Substitutions in a minibinder against an Rrf2 family regulator

The target is an Rrf2 family transcriptional regulator from a Saprospiraceae bacterium.

Target sequence: MIFLSFYHFSINIFILLLHMLSKTSKYGLKATTHMVSHHEAGKLFKVEELSTELQIPKHFLAKVMLDLTKKGILSSVKGPRGGFYFSDIQLEFTPADVIFALENDDFLRTCIMEIRPCDLQKTCPFHNKYSVIKQEIISGLQCNTFRDLISTS

Starting binder sequence: HPSPYEIARMEVFEVGAALGISDEEADAKIQKVKKAKGYSEDNEEDVRKLKKAVIYLMTVKAMP

Modelled complex:
């Protein structure tokens, strides 16, 4: 009983911190996860389809998908029959890579107490604990590639 | 003493409960991922990947 309570507490912290991600990062994770859950050879995903299925504003999702493509996480085909996809090599990316691409590597630096870059010189009493928790989240997000997640919906 | 796999299942159920997902639905996700990837209950790395995958999928689904 006490053992399960401590264990549950750790897991709840991880889930809680994932809810602290920016709207952009959440939408990026939702879109890429949907794409791998419905992955088929040669299948392209249109922003309109993703916007409808995920209930994400089309214009915002388009910006997210474009950013991921610019960062090399996704590929795209132009034109009326075009859309977004993971190439075979891009399936080796992880959900953590999506966050890093969309947060511009500031995720570990943002101090939870002030929503500002944290002083990495350890003058903040919460910096070390917050940094460890963020690393645990990142480790969990790096554990599985998008290839590992295919056909898991 | 429970196996690493049984502990991982309990972890997934605890996360599921926090997200409003029943133990039955969470277990269905465990079995689906395990079968799709051929993960072995006796392989610690497979168990770790399985747990993290299911927790990730449940969390992404539940995000507002």
């Amino acid at each position: 009983m006490i053992f399960l309570s401590f264990y549950h507490f750790s897991i709840n912290i991880f889930i809680l911190l994932l809810h602290m991600l920016s709207k952009t990062s959440k939408y990026g994770l939702k879109a890429t996860t949907h794409m791998v859950s419905h992955h088929e050879a040669g299948k392209l995903f249109k922003v309109e389809e993703l916007s409808t299925e995920l209930q994400i504003p089309k214009h915002f999702l388009a910006k997210v998908m474009l950013d991921l493509t610019k960062k090399g996480i996704l590929s795209s085909v132009k034109g009326p029959r075009g859309g977004f996809y993971f190439s075979d090599i891009q399936l080796e990316f992880t959900p953590a890579d999506v966050i890093f691409a969309l947060e511009n590597d500031d995720f570990l630096r943002t101090c939870i107490m002030e929503i500002r870059p944290c002083d990495l010189q350890k003058t903040c009493p919460f910096h070390n604990k917050y940094s460890v928790i963020k690393q645990e989240i990142i480790s969990g997000l790096q554990c599985n590639t998008f290839r590992d997640l295919i056909s898991t919906s | 003493h429970p196996s690493p796999y049984e502990i991982a299942r309990m972890e997934v159920f605890e996360v599921g409960a926090a997200l409003g997902i029943s133990d039955e639905e969470a277990d269905a996700k465990i079995q689906k991922v395990k079968k799709a990837k051929g993960y072995s209950e006796d392989n610690e790395e497979d168990v770790r990947k399985l747990k993290k995958a299911v927790i990730y999928l449940m969390t992404v689904k539940a995000m507002p």

Every structure here is a prediction, and every statement about binding is inferred from those structures rather than measured.

Round 1 makes L19R in the binder's first helix, where Leu19 rests against Ile15 of the target. The predicted interaction loses a great deal of strength against the baseline, which for now is the starting design. The variant has no reliable docked position, so its contacts cannot be read. A charged arginine is probably a poor partner for the hydrophobic Ile15.

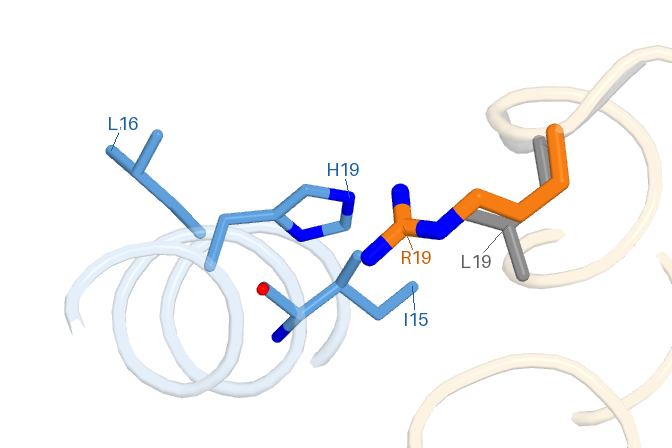
L19R overlaid on the baseline pose near target Ile15, Leu16 and His19, with the old side chain gray, the new one orange and target residues blue. Only one of the repeated predictions is pictured each time, with dashes for its possible hydrogen bonds; the text counts only contacts that most of the models share.

Round 2 tries A18S at the neighboring binder position, where Ala18 has no consistent contact with the target. From what the model says, A18S likely diminishes binding. The binder can no longer be placed with confidence, and no alanine contact accounts for that. Serine favors helices less than alanine does, which may play a part.

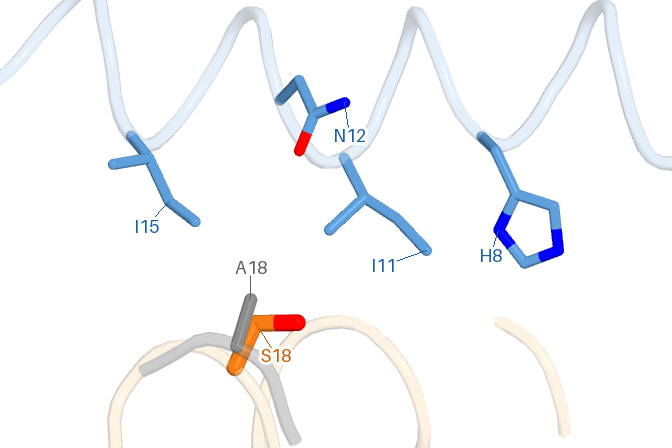
A18S with target His8, Ile11, Asn12 and Ile15.

Round 3 combines K37E, R48F and P64N. Lys37, in the binder's second helix, hydrogen-bonds to the backbone of target Arg147 and Asp148 and lies against Asp148. Arg48, in the third helix, grazes target Cys143, and the terminal Pro64 brushes target His19, Lys26 and Lys30. If these substitutions are made, predicted binding is much poorer, and no dependable complex emerges. Glutamate could not donate the lysine's hydrogen bonds and might repel Asp148, but any of the three changes could be responsible.

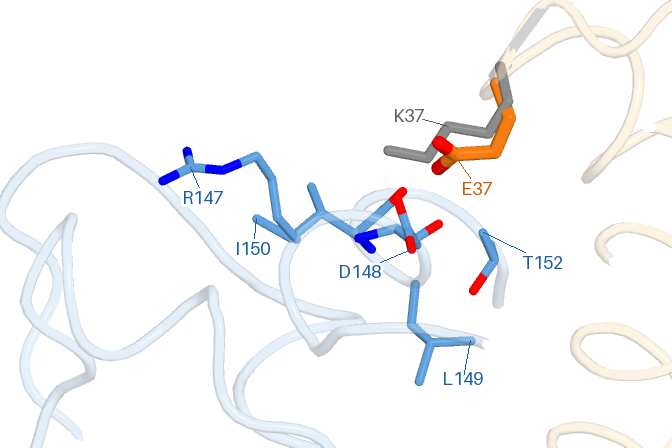
K37E overlaid on the baseline pose beside target Arg147, Asp148, Leu149, Ile150 and Thr152.

Round 4 makes K49L in the third helix. Binder Lys49 forms a salt bridge with target Asp148, packs against Cys143 and hydrogen-bonds through its backbone to Asn144. The modelled interaction weakens sharply relative to the baseline, and the binder's position becomes uncertain. Leucine can offer packing but no charge, so losing the salt bridge is the likely cause.

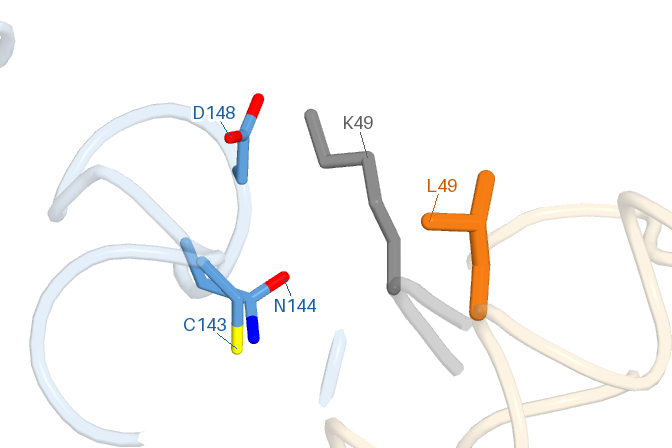
K49L with target Cys143, Asn144 and Asp148.

Round 5 tries K37P, replacing the binder lysine that bonds to the backbone of target Arg147 and Asp148. According to the model, K37P likely diminishes binding by a wide margin. Again there is no trustworthy complex to inspect. Proline, like the glutamate tried here, lacks a side-chain hydrogen-bond donor, and it may also distort the second helix.

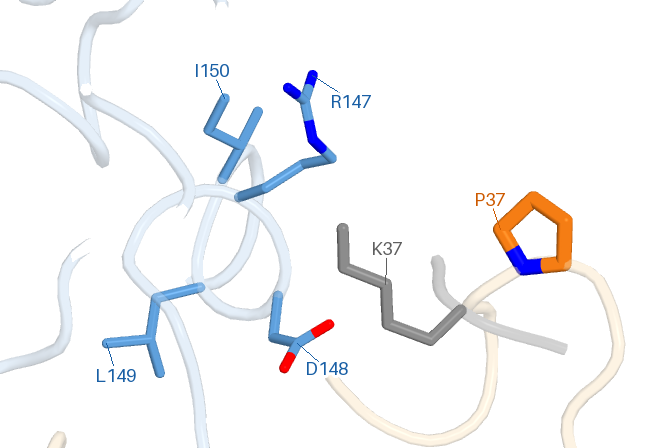
K37P overlaid on the baseline pose beside target Arg147, Asp148, Leu149 and Ile150.

Round 6 makes L57I in the third helix, where binder Leu57 sits against target Leu149 and Thr152. With this substitution, binding is predicted to be far better, and the variant becomes the baseline. Ile57 keeps no regular contact with the target, while binder Arg48 now packs against Cys143. The contacts do little to explain so large a gain, though the differently branched side chain may let the helix seat more comfortably.

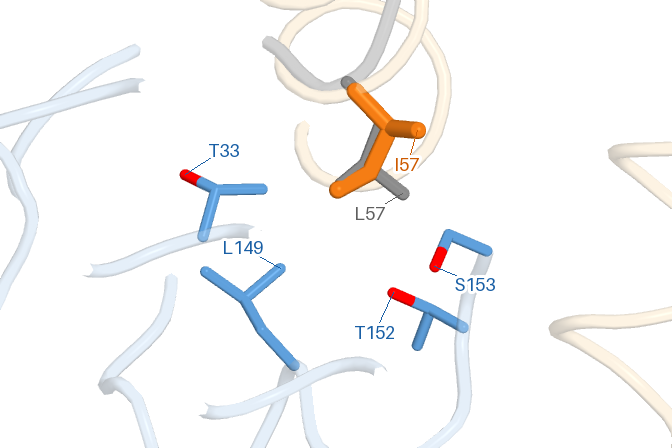
L57I with target Thr33, Leu149, Thr152 and Ser153.

Round 7 tries T59L further along the same helix, where binder Thr59 touches target Leu18. The variant's computed interaction falls far below that of the baseline. No convincing docked arrangement is found. Leucine would seem a natural match for a hydrophobic neighbor, so the reason is unclear; its extra bulk may not fit this version of the interface.

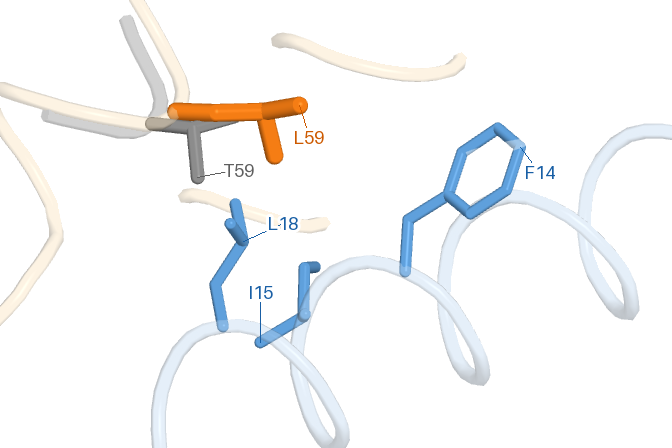
T59L with target Phe14, Ile15 and Leu18.

Round 8 makes I57A, shortening a binder side chain that has no persistent target contact. The model suggests that I57A reduces binding, and Ile57 stays. The alanine only skims target Thr152. Direct contacts do not account for the drop, although isoleucine may support the packing of the binder itself in this sequence.

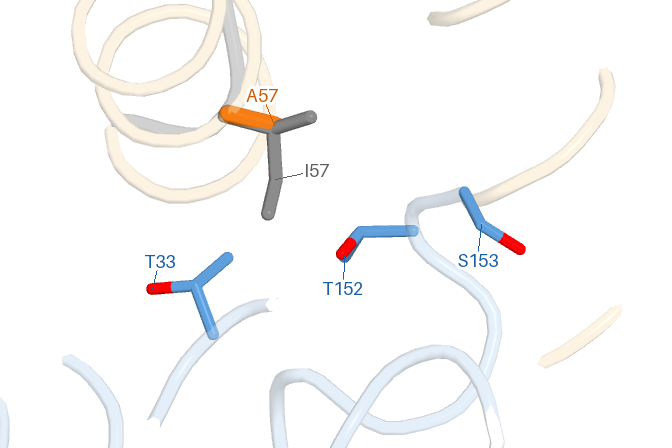
I57A with target Thr33, Thr152 and Ser153.

Round 9 tries K52Y in the third helix. Binder Lys52 hydrogen-bonds to target Ser139 and lies across Gly140 and Cys143. If K52Y is made, predicted binding is much better, and the substitution joins L57I in the baseline. Tyr52 gives up the hydrogen bond but still covers Gly140 and Cys143, and binder Lys49 gains packing against Asp148. Glycine leaves an open patch on the target helix, which a flat aromatic ring probably covers better than a flexible lysine does.

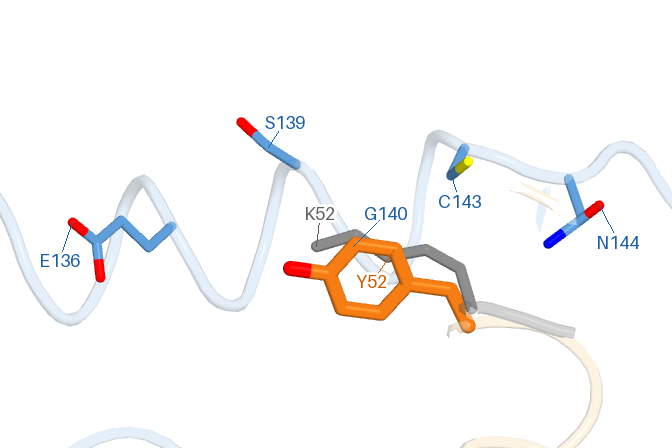
K52Y with target Glu136, Ser139, Gly140, Cys143 and Asn144.

Round 10 makes I7T early in the first helix, where binder Ile7 makes no lasting contact with the target. The predicted interaction keeps about the strength of the baseline, and the substitution is not carried forward. Thr7 just reaches target Tyr7, and binder Tyr56 picks up a contact with Leu29. The position seems too peripheral for this change in size and polarity to matter.

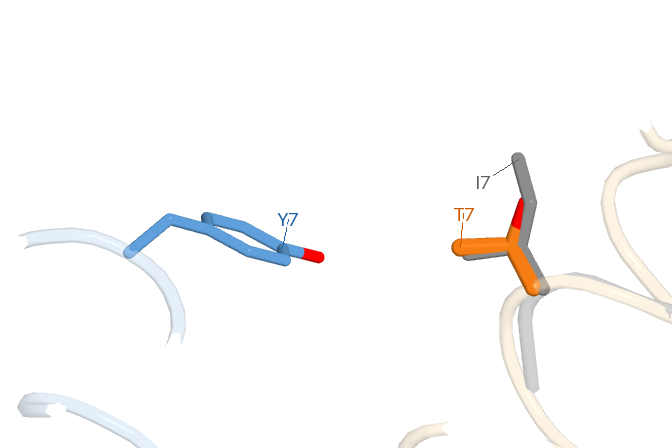
I7T with target Tyr7.

Round 11 tries Y39Q in the loop between the binder's second and third helices. Tyr39 there lightly touches target Asn144 and Asp148. From what the model says, Y39Q likely diminishes binding severely, and the binder has no well-defined placement. Such faint contacts hardly explain the loss. The ring may instead brace the loop and help position binder Lys37 and Lys49.

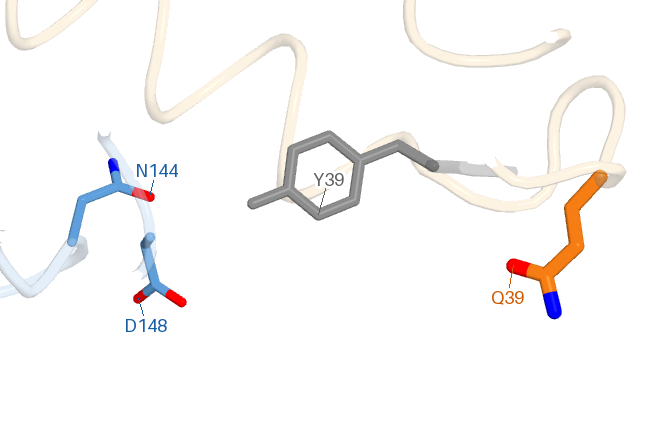
Y39Q overlaid on the baseline pose beside target Asn144 and Asp148.

Round 12 combines R48E, I57A and T59L, all in the third helix. In the current baseline, binder Arg48 packs against target Cys143, Ile57 grazes Thr33, Thr152 and Ser153, and Thr59 contacts Ile15 and Leu18. With all three made, binding is expected to be better, and this variant becomes the baseline.

Glu48 keeps the Cys143 contact, Ala57 has no regular partner, and Leu59 lies against Phe14 and Leu18. Binder Tyr52 now reaches Phe14 too. The first helix changes its contacts: binder Val15 meets target Asn12 and Ala18 meets Ile15, while Glu11 leaves target Tyr7 and Glu14 loses its hydrogen bond and packing with His8. Fuller hydrophobic coverage of Phe14 may contribute, but no single substitution can take the credit. I57A and T59L each lower predicted binding when made alone before K52Y, so their effects appear to depend on the surrounding sequence.

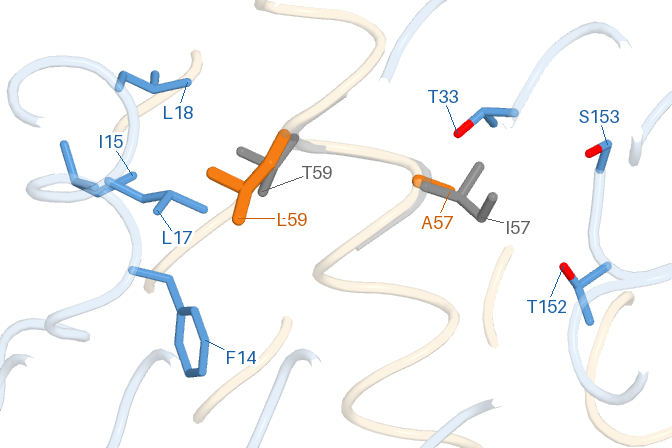
T59L and I57A with target Phe14, Ile15, Leu17, Leu18, Thr33, Thr152 and Ser153.

Round 13 combines E11R, L19Y and V60E. In the binder's first helix, Glu11 brushes target Asn12 and Leu19 rests on Ile15; in its third, Val60 packs against target Lys30 and Thr33. The modelled interaction loses considerable strength against the baseline. Arg11 finds no stable partner, Tyr19 touches Ile15 and Leu18, and Glu60 retains only Thr33. Binder Val15, Tyr56 and Leu59 also lose contact with target Asn12, Leu141 and Phe14, respectively. A charge at the closely packed position 60 may unsettle the third helix, though its effect cannot be separated from the other changes.

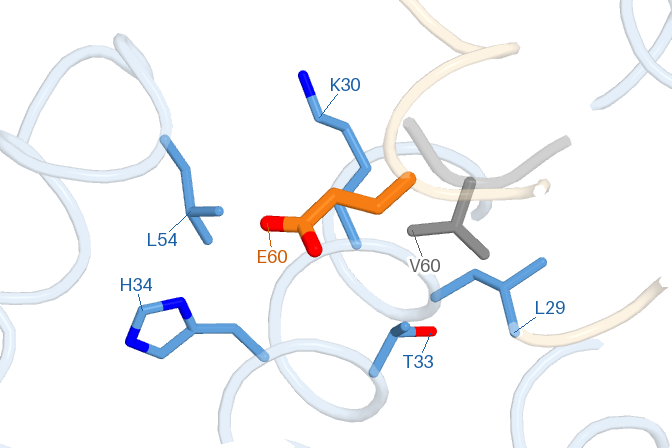
V60E with target Leu29, Lys30, Thr33, His34 and Leu54.

Round 14 makes V33A in the second helix, where binder Val33 sits against target Thr152. The model indicates that V33A likely weakens binding. Ala33 still touches Thr152, but binder Lys37 loses its hydrogen bond to the backbone of Ile150. Valine's bulk may hold the target's C-terminal loop where the lysine can reach it.

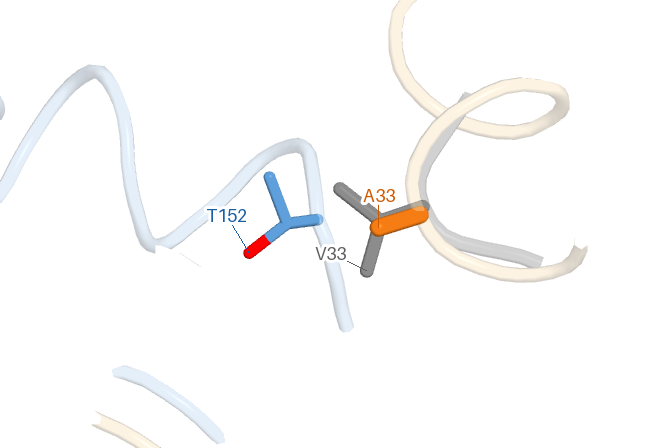
V33A with target Thr152.

Round 15 tries A53L in the third helix, where binder Ala53 is only just in touch with target Asn144, Leu149 and Thr152. If A53L is made, predicted binding is poorer. Leu53 packs against all of those residues, but binder Lys37, while gaining a contact with Asp148, loses its Ile150 backbone bond and its packing on Thr152. The larger side chain probably crowds this junction and disrupts more than it adds.

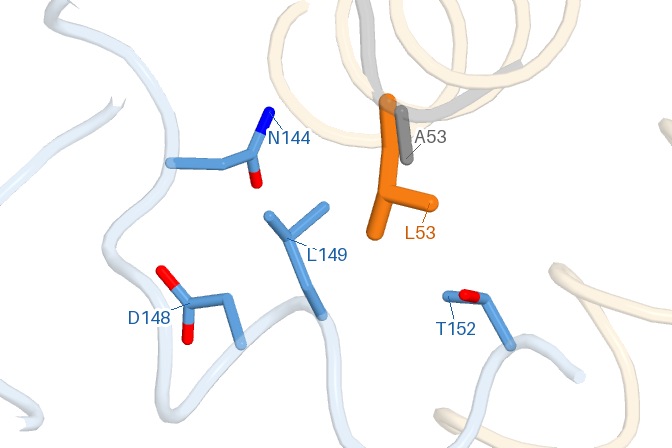
A53L with target Asn144, Asp148, Leu149 and Thr152.

Round 16 makes I55M in the third helix, where binder Ile55 lies against target Phe14. The computed interaction holds roughly the strength of the baseline, so Ile55 is retained. Met55 also packs on Phe14, while binder Glu11 gains a hydrogen bond to Asn12 and Leu59 gains a contact with Ile15. Either hydrophobic side chain seems to serve here.

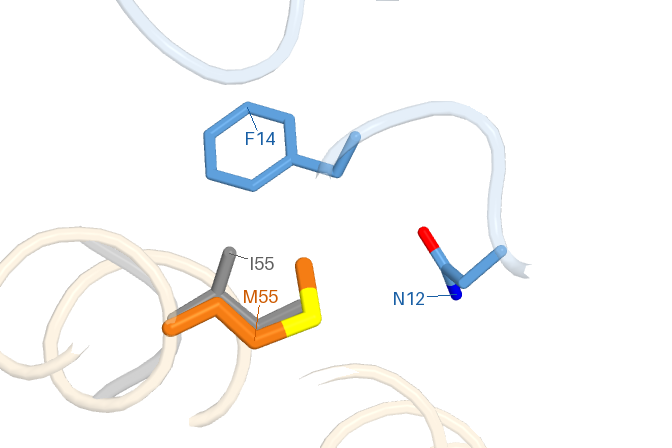
I55M with target Asn12 and Phe14.

The best design overall comes from round 12 and carries R48E, K52Y, I57A and T59L. It is predicted to bind far better than the starting design, with a confidently modelled interface.

Final binder sequence: HPSPYEIARMEVFEVGAALGISDEEADAKIQKVKKAKGYSEDNEEDVEKLKYAVIYAMLVKAMP

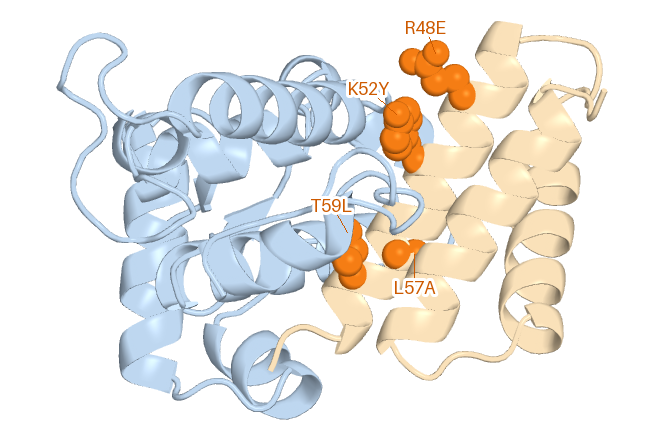
The whole final complex, with the target pale blue, the binder pale orange and the side chains that differ from the start shown as orange spheres.

Against this target, the predictions favor a largely hydrophobic face on the binder's third helix. Position 52 does best with tyrosine over target Gly140, Cys143 and Phe14, and position 55 accepts isoleucine or methionine against Phe14. Tyr56, never varied, packs against target Leu29, Thr33, Pro95, Leu141 and Leu149 and hydrogen-bonds to Thr33. Binder Val60 and Met63 extend this face around target Lys30, and Leu19 in the first helix covers Ile15. Leu59 and Ala57 are supported only together with Glu48 and Tyr52.

Near the target's C-terminus, the predictions favor lysines at binder position 49, for the salt bridge to Asp148, and at 37, for backbone hydrogen bonds to Asp148 and Ile150. They also favor keeping Val33 against target Thr152, a small residue at 53, alanine at 18 and tyrosine at 39. Changes to avoid are removing either lysine, putting arginine at 19, shrinking Val33 and enlarging Ala53. A charge at 60 is also suspect, although it is tested only in combination.